How does a small helical protein grip a surface where greasy side chains, exposed backbone and charges of both signs lie close together? Covering nonpolar surface is generally favorable, but a polar group pulled out of water needs a partner in return. That is the problem posed by this target, an EssD-like domain-containing protein of the Bacillus type VII secretion system.

The target sequence is MVLAPDVEYTSPSGHTYKTDSERRITSVEGELKIGDAKRNPYAQRKAGQNGPNGRNDRLKDDGGHLIASMFEGSGDIDNLVAMNSQINRSGGKWYSLEQKWSQALADGKTVKVKIEPIYSDDSIRPSQFKIAYEINGETKKIRMKNQSGG

The starting 72-residue minibinder is QSYNLDNMKLEDVKTPRDFLMYILFLKMHYIKGERDPKELRRMAKEALKKAKKELPGNKEIIRLLKNVVKRI

This is the structural model for those sequences.
């Protein structure tokens, strides 16, 4: 399962995805909504295996959604990256952002995000993430390393 | 109102917003693989029962909970 290079498309949920010439996700952006998008467990497992050592780093990386399926993010490889499990799971910085967005949505607020995986080598595993989000018009920007502690 | 999505208890879920947060809590733990899916399904079934009893007119919350039960 492989991404098309150099494409931009918008999902039915209104989220826009982009790839580069190396077949890597370079951004996803859009408004978050509480939703019921289906997960793809096979695609998720495969994305987790795309860490720097794939076969040797499975326990350290998850197949992380850039926009979680609970926010109507795609369950396919256009929205999945190898993501350090500490940031992605309970107690991690990525998890904490998703909790913040969840709270805002449950409070009836508008949440918009732009997430840009950044690559420091020619692998398909991001080294860090640029995250911009807006809750009811108030913008925040975060850089998070794809490693324990973010 | 602030929620701890790491460990929500159904006994504390009362308002429609509480139920939305509980739904998101169940989905997040399922997506992240942090809890046994069988236990999450039980928790979803109990939340659905509570919502039907306490918020019978809130079709959106009930629909979302039915979907959680079905998909876990």
């Amino acid at each position: 399962m492989v991404l098309a290079p150099d494409v931009e498309y918008t999902s039915p949920s209104g989220h826009t995805y982009k790839t580069d010439s190396e077949r890597r996700i370079t951004s996803v952006e859009g408004e978050l909504k509480i939703g019921d998008a289906k997960r793809n467990p096979y695609a998720q497992r495969k994305a987790g295996q795309n860490g720097p050592n794939g076969r040797n780093d499975r326990l350290k990386d998850d197949g992380g959604h850039l926009i979680a399926s609970m926010f109507e993010g795609s369950g396919d490889i256009d929205n999945l990256v190898a993501m350090n499990s500490q940031i992605n799971r309970s107690g991690g910085k990525w998890y904490s952002l998703e909790q913040k967005w969840s709270q805002a949505l449950a409070d009836g607020k508008t949440v918009k995000v732009k997430i840009e995986p950044i690559y420091s080598d020619d692998s398909i595993r991001p080294s860090q993430f640029k995250i911009a989000y807006e809750i009811n018009g108030e913008t925040k920007k975060i850089r998070m390393k794809n490693q324990s502690g973010g | 109102q602030s929620y701890n999505l790491d460990n929500m208890k159904l006994e504390d879920v009362k308002t429609p917003r509480d139920f939305l947060m509980y739904i998101l809590f169940l989905k997040m733990h399922y997506i992240k693989g942090e809890r046994d899916p069988k236990e999450l399904r039980r928790m979803a079934k109990e939340a659905l029962k509570k919502a039907k009893k306490e918020l019978p007119g809130n079709k959106e919350i009930i629909r979302l909970l039915k979907n959680v039960v079905k998909r876990i």

Every structure here is predicted, and every change in binding is a model's judgment of those structures, with nothing measured. The binder lays its first helix across target residues I34, M70 and the helical stretch from Y95 to D107, while its third helix reaches the target loop around D36. Each design is made from, and compared with, the best so far, called the incumbent.

Could Q1N give the binder a tighter predicted hold on the target? No, the hold stays similar. At the binder's N-terminus, the backbone of Q1 hydrogen-bonds to target Q103, whereas the shorter N1 only grazes it. That bond seems to be worth little, and the starting design remains the incumbent.

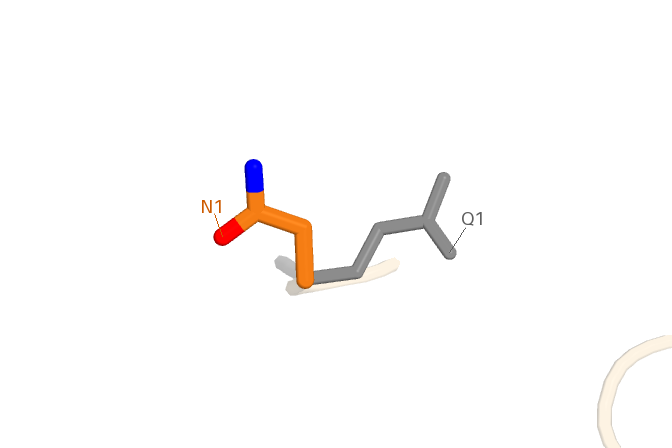
Q1N, with no target residue near enough to draw; close-ups show old side chains in gray, new ones in orange and target residues in blue. In every panel, a dashed line is a polar contact in that particular model; the text goes by what most predictions agree on, which may be fewer bonds.

Is S2T expected to increase the binder's affinity? No change is expected. Binder S2, in the same opening loop, only brushes target Q103, and T2 finds no lasting contact. The added methyl group apparently has nothing to cover, and the substitution is not kept.

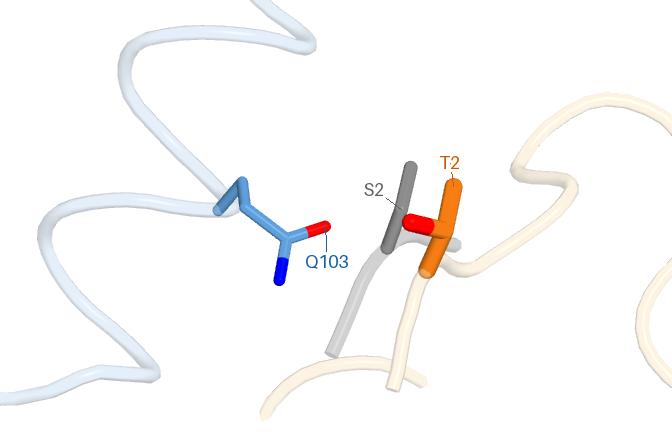
S2T beside target Q103.

Hypothetically, would S2P make binding worse or better? Neither, the model suggests. Proline restricts the backbone and, like serine, just skims target Q103. Binder Q1 loses its bond to Q103 and binder R71 leaves target K38, at no evident cost. The incumbent stands.

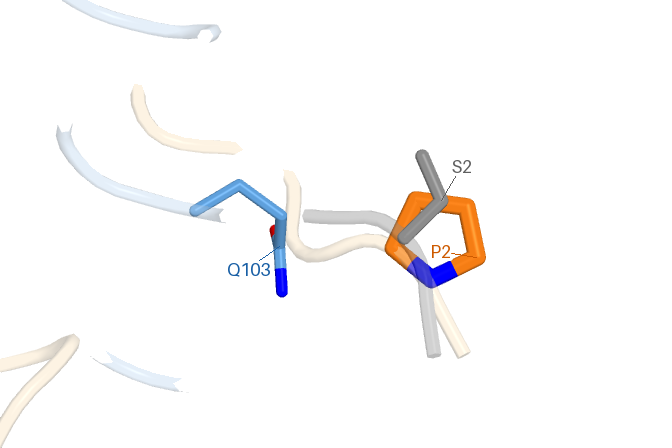
S2P beside target Q103.

Is the G33D variant predicted to bind better than the incumbent, worse, or the same? Better. Binder G33, in the loop after the first helix, has no steady partner, but D33 forms a salt bridge with target R39. The backbone of binder Y30 also gains a hydrogen bond to R39, while binder Q1 and E34 give up contacts with target Q103 and S90, respectively. Pairing a carboxylate with that arginine plausibly explains the gain, and this design becomes the incumbent.

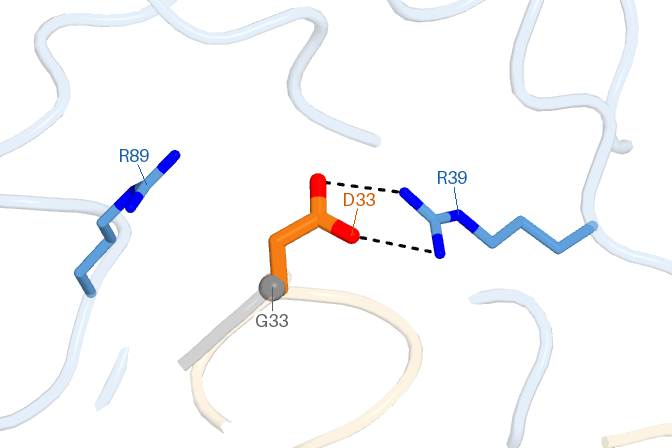
G33D with target R39 and R89.

Would the R17M variant outcompete the incumbent in the model? No, plausibly it would lose. Binder R17, in the first helix, rests against target A106 and forms a salt bridge with target D107. Methionine is long but uncharged, so losing that bridge is a likely cause, although the variant cannot be placed reliably enough to check. R17 stays.

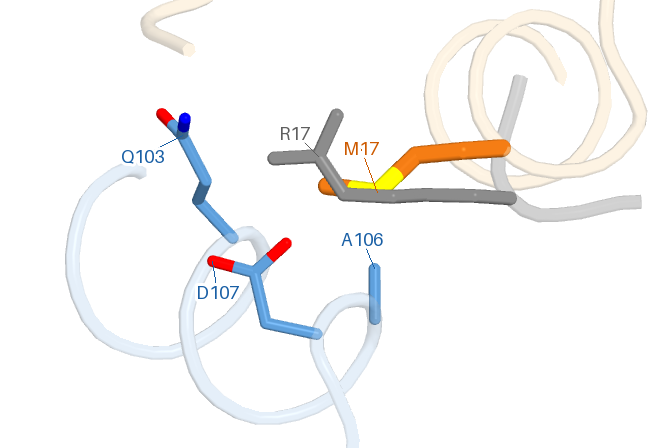
R17M with target Q103, A106 and D107.

Could M28L and K32F together tighten the predicted hold? No, the hold is far looser. Both sit in the first helix, where binder M28 nestles among target M70, Y95, E98 and Q99. Binder K32 lies against target Y95 and N88, hydrogen-bonds to the side chain and backbone of N88, and pairs with target E98. Phenylalanine cannot supply those polar bonds, and branched leucine may fit differently from methionine. The variant's position is uncertain and neither substitution can be blamed alone; both are dropped.

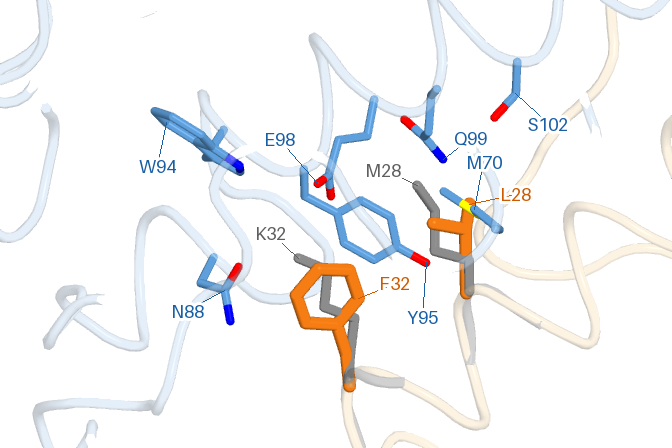
M28L and K32F, laid onto the earlier design's pose, with target M70, N88, Y95, E98 and Q99.

Is K32Y alone expected to increase affinity? No, a large decrease is expected. Tyrosine offers a hydroxyl, but on a rigid ring with no positive charge for target E98. No dependable arrangement emerges, so the reason is an inference: lysine's flexible, charged tip probably serves target N88 and E98 in a way an aromatic ring cannot. K32 is retained.

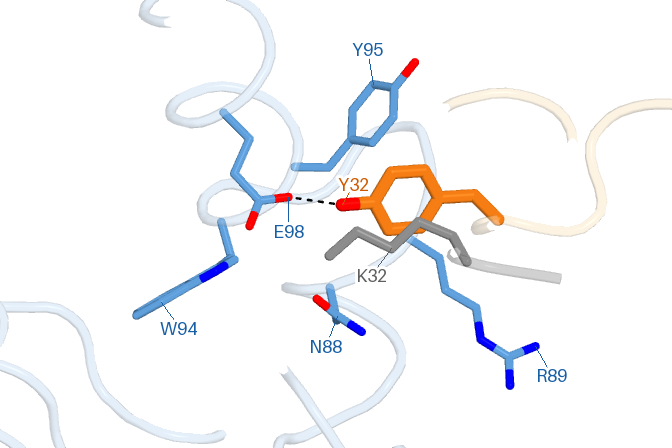
K32Y with target N88, Y95 and E98.

Hypothetically, would K32R make the binder worse or better? Worse, by prediction, though the drop is smaller than with tyrosine. Arginine keeps the charge but spreads it over a broad, flat group. Its contacts cannot be established, yet the result suggests that the space by target N88 and E98 needs lysine's compact tip as well as its charge. The incumbent is unchanged.

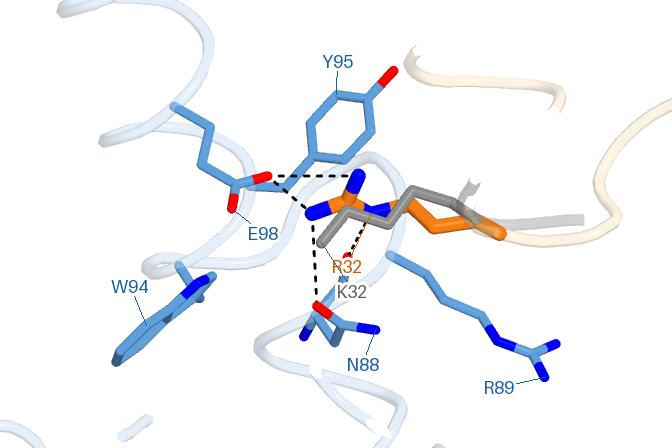
K32R with target N88, Y95 and E98.

How does a design with D6W and D33E compare with the incumbent in predicted binding? It is worse. In the binder's opening loop, D6 hydrogen-bonds to target S90, and in the next loop D33 pairs with target R39. Tryptophan adds considerable bulk, and glutamate moves the charge outward by a carbon. Either could be responsible, and the model settles on no trustworthy placement. Neither is kept.

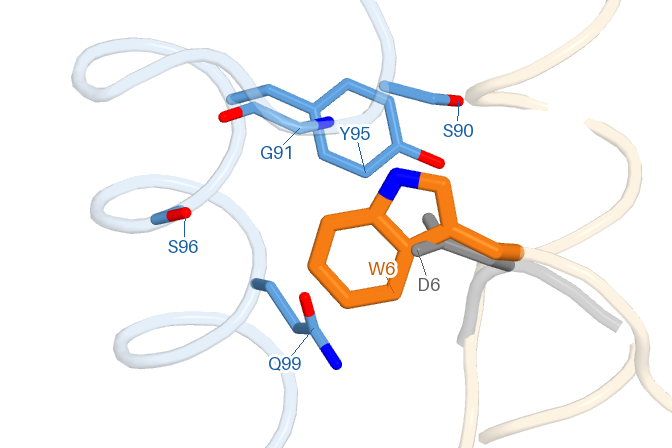
D6W, one of the two substitutions, with target S90, Y95 and Q99.

Would the K27L variant be expected to outcompete the incumbent? Yes, plausibly by a wide margin. Binder K27, in the first helix, hydrogen-bonds to the backbone of target G35, pairs with target D36 and touches target M70. L27 gives up the polar bonds and sits against target A37 and M70. Binder I31 also reaches A37, and binder E34 gains contact with target S90 and takes over from binder H29 in bonding to target Y95. Filling this nonpolar patch probably pays better than holding a charge partly out of water. This is the new incumbent.

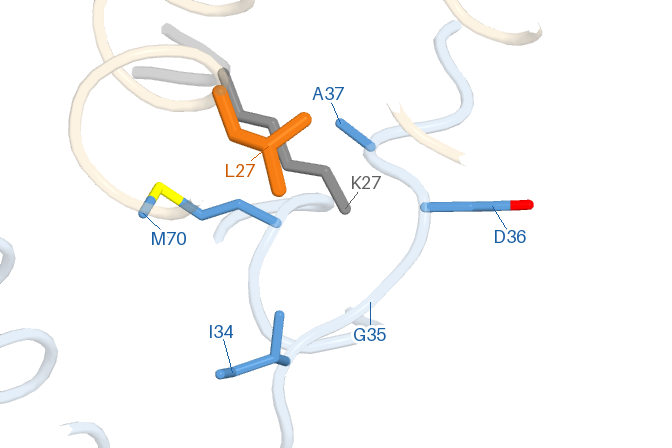
K27L with target G35, D36, A37 and M70.

Could I31F give a tighter hold in the model? No, a much looser one. One helical turn further along, binder I31 fits against target A37, R39 and M70. F31 keeps R39, touches target S69 and bonds through its backbone to target Q44, but leaves A37 and M70. Binder L27 loses A37 too, suggesting that the ring is too bulky for the patch they share. I31 remains.

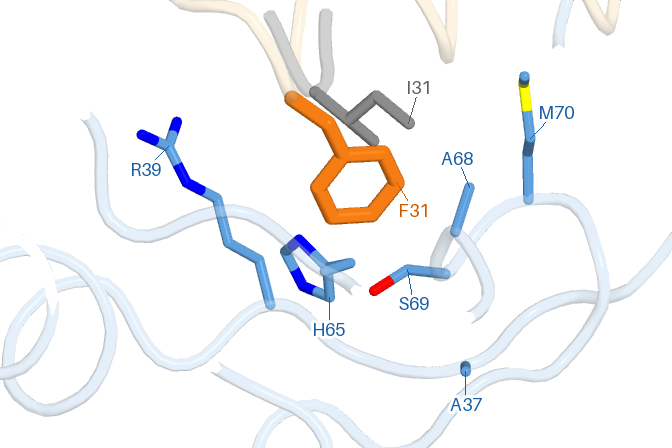
I31F with target A37, R39, S69 and M70.

Are L24V and L64Y together expected to increase affinity? No, a large decrease is expected. In the binder's first helix, V24 keeps leucine's contacts with target I34, M70 and S102. In the third, L64 scarcely reaches I34, whereas Y64 lies against target I34 and G35 and hydrogen-bonds to their backbone. Meanwhile, binder E34 loses target Y95 and binder R71 loses target A37. Valine may underfill its place, or tyrosine may shift the binder, but the contacts do not decide the matter. Both are discarded.

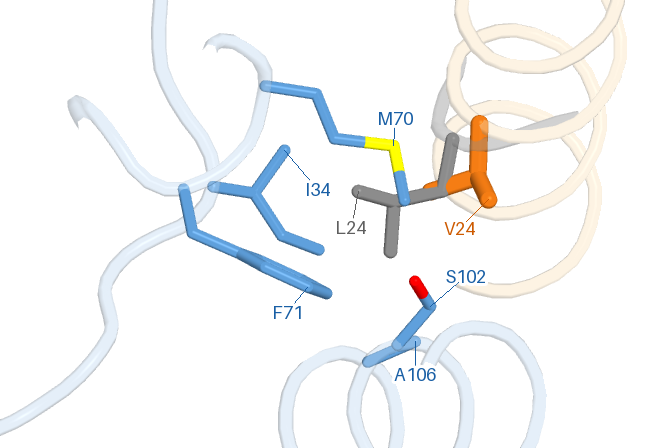
L24V, one of the two substitutions, with target I34, M70 and S102.

Hypothetically, would L27A make binding worse or better? Worse, the model says. Alanine still touches target A37 and M70, but a methyl group covers less surface than leucine. Binder R71 also loses its bond to the backbone of target D36, and new contacts from binder L20 and I31 do not make up the difference. Taken with lysine, this suggests that position 27 needs nonpolar bulk as well as the absence of charge. L27 stays.

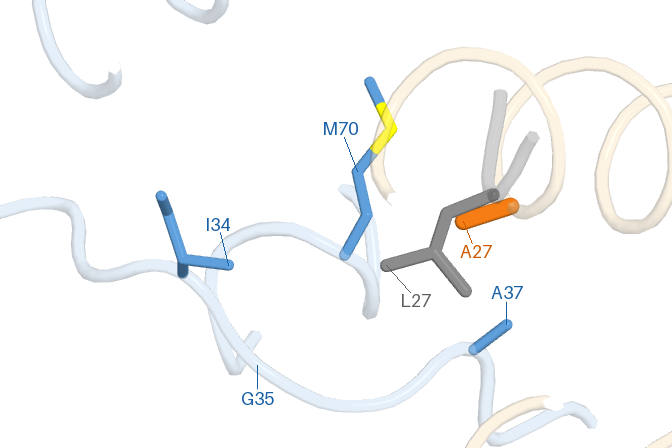
L27A with target A37 and M70.

Is a design with L20K and V68A predicted to bind better, worse or the same? Better. In the binder's first helix, L20 touches target A106, while K20 spans both A106 and target I34. Lysine's hydrocarbon stem can plausibly cover that surface while leaving its charge in water. Binder position 68, in the third helix, has no lasting target contact as valine or alanine, but could act through the fold. The credit cannot be divided, and both enter the incumbent.

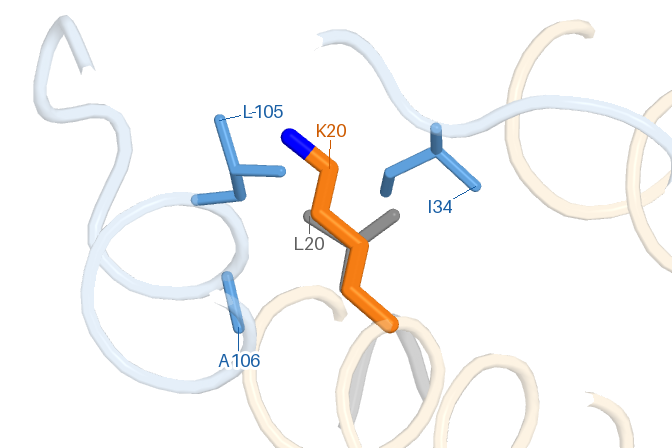
L20K, one of the two substitutions, with target I34, L105 and A106.

Would R17M, made on this newer incumbent, outcompete it in the model? No, plausibly it would lose heavily. This time the contacts can be read: binder M17 touches target A106 and D107 as arginine does, but the salt bridge is gone, and binder E34 no longer rests on target Y95. Both methionine results point to the value of a positive charge facing D107, so R17 is kept.

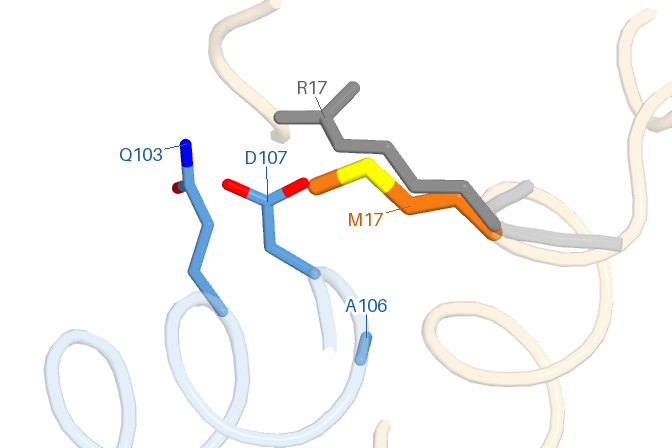
R17M in the newer background, with target Q103, A106 and D107.

Could D6S give the binder a tighter predicted hold? Yes, a tighter hold. Binder D6 hydrogen-bonds to target S90, whereas S6 has no steady partner. Binder R17, K32 and E34 also shed contacts with target A106, N88 and S90, respectively, so the contacts do not explain the gain. A small, neutral residue may simply suit this loop. The substitution is kept.

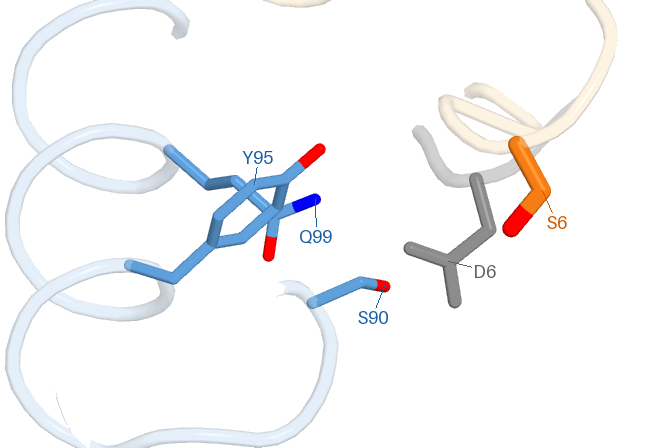
D6S with target S90, Y95 and Q99.

That design is the best overall, carrying D6S, L20K, K27L, G33D and V68A. It has a confidently modelled interface and is predicted to bind far better than the start.

Its sequence is QSYNLSNMKLEDVKTPRDFKMYILFLLMHYIKDERDPKELRRMAKEALKKAKKELPGNKEIIRLLKNAVKRI

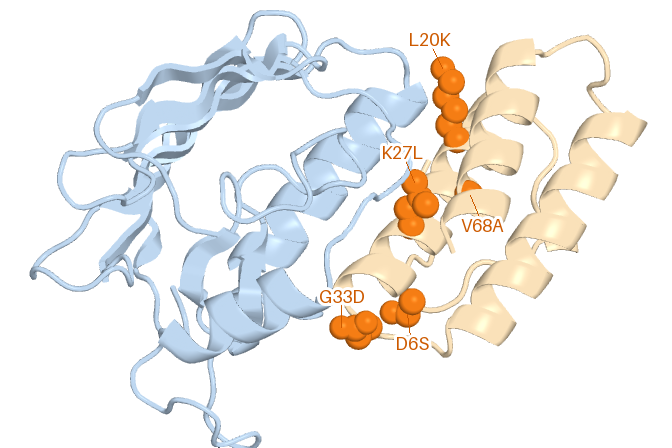
The final complex, with the target in pale blue, the binder in pale orange and side chains that differ from the start as orange spheres.

What, then, does this target want? The predictions favor a first helix with a nonpolar middle and well-placed charges toward each end. Binder L27 and I31 cover target A37 and M70, and medium-sized aliphatic side chains suit them. Binder M21, L24 and M28 extend that face toward target I34 and the helix bearing Y95 and S102, though none is tested alone. Around it, the model favors arginine at binder position 17 for target D107, lysine at 32 for target N88 and E98, and aspartate at 33 for target R39. Serine is preferred to aspartate at binder position 6, K20 and A68 are supported only as a pair, and the first two residues seem to matter little.

The predictions argue against lysine or alanine at binder position 27, a bulky ring at 31, an aromatic residue or even arginine at 32, and removing the charge at 17. An extra polar bond is no assurance of better predicted binding here, since it appears to help only where it leaves the nonpolar fit intact.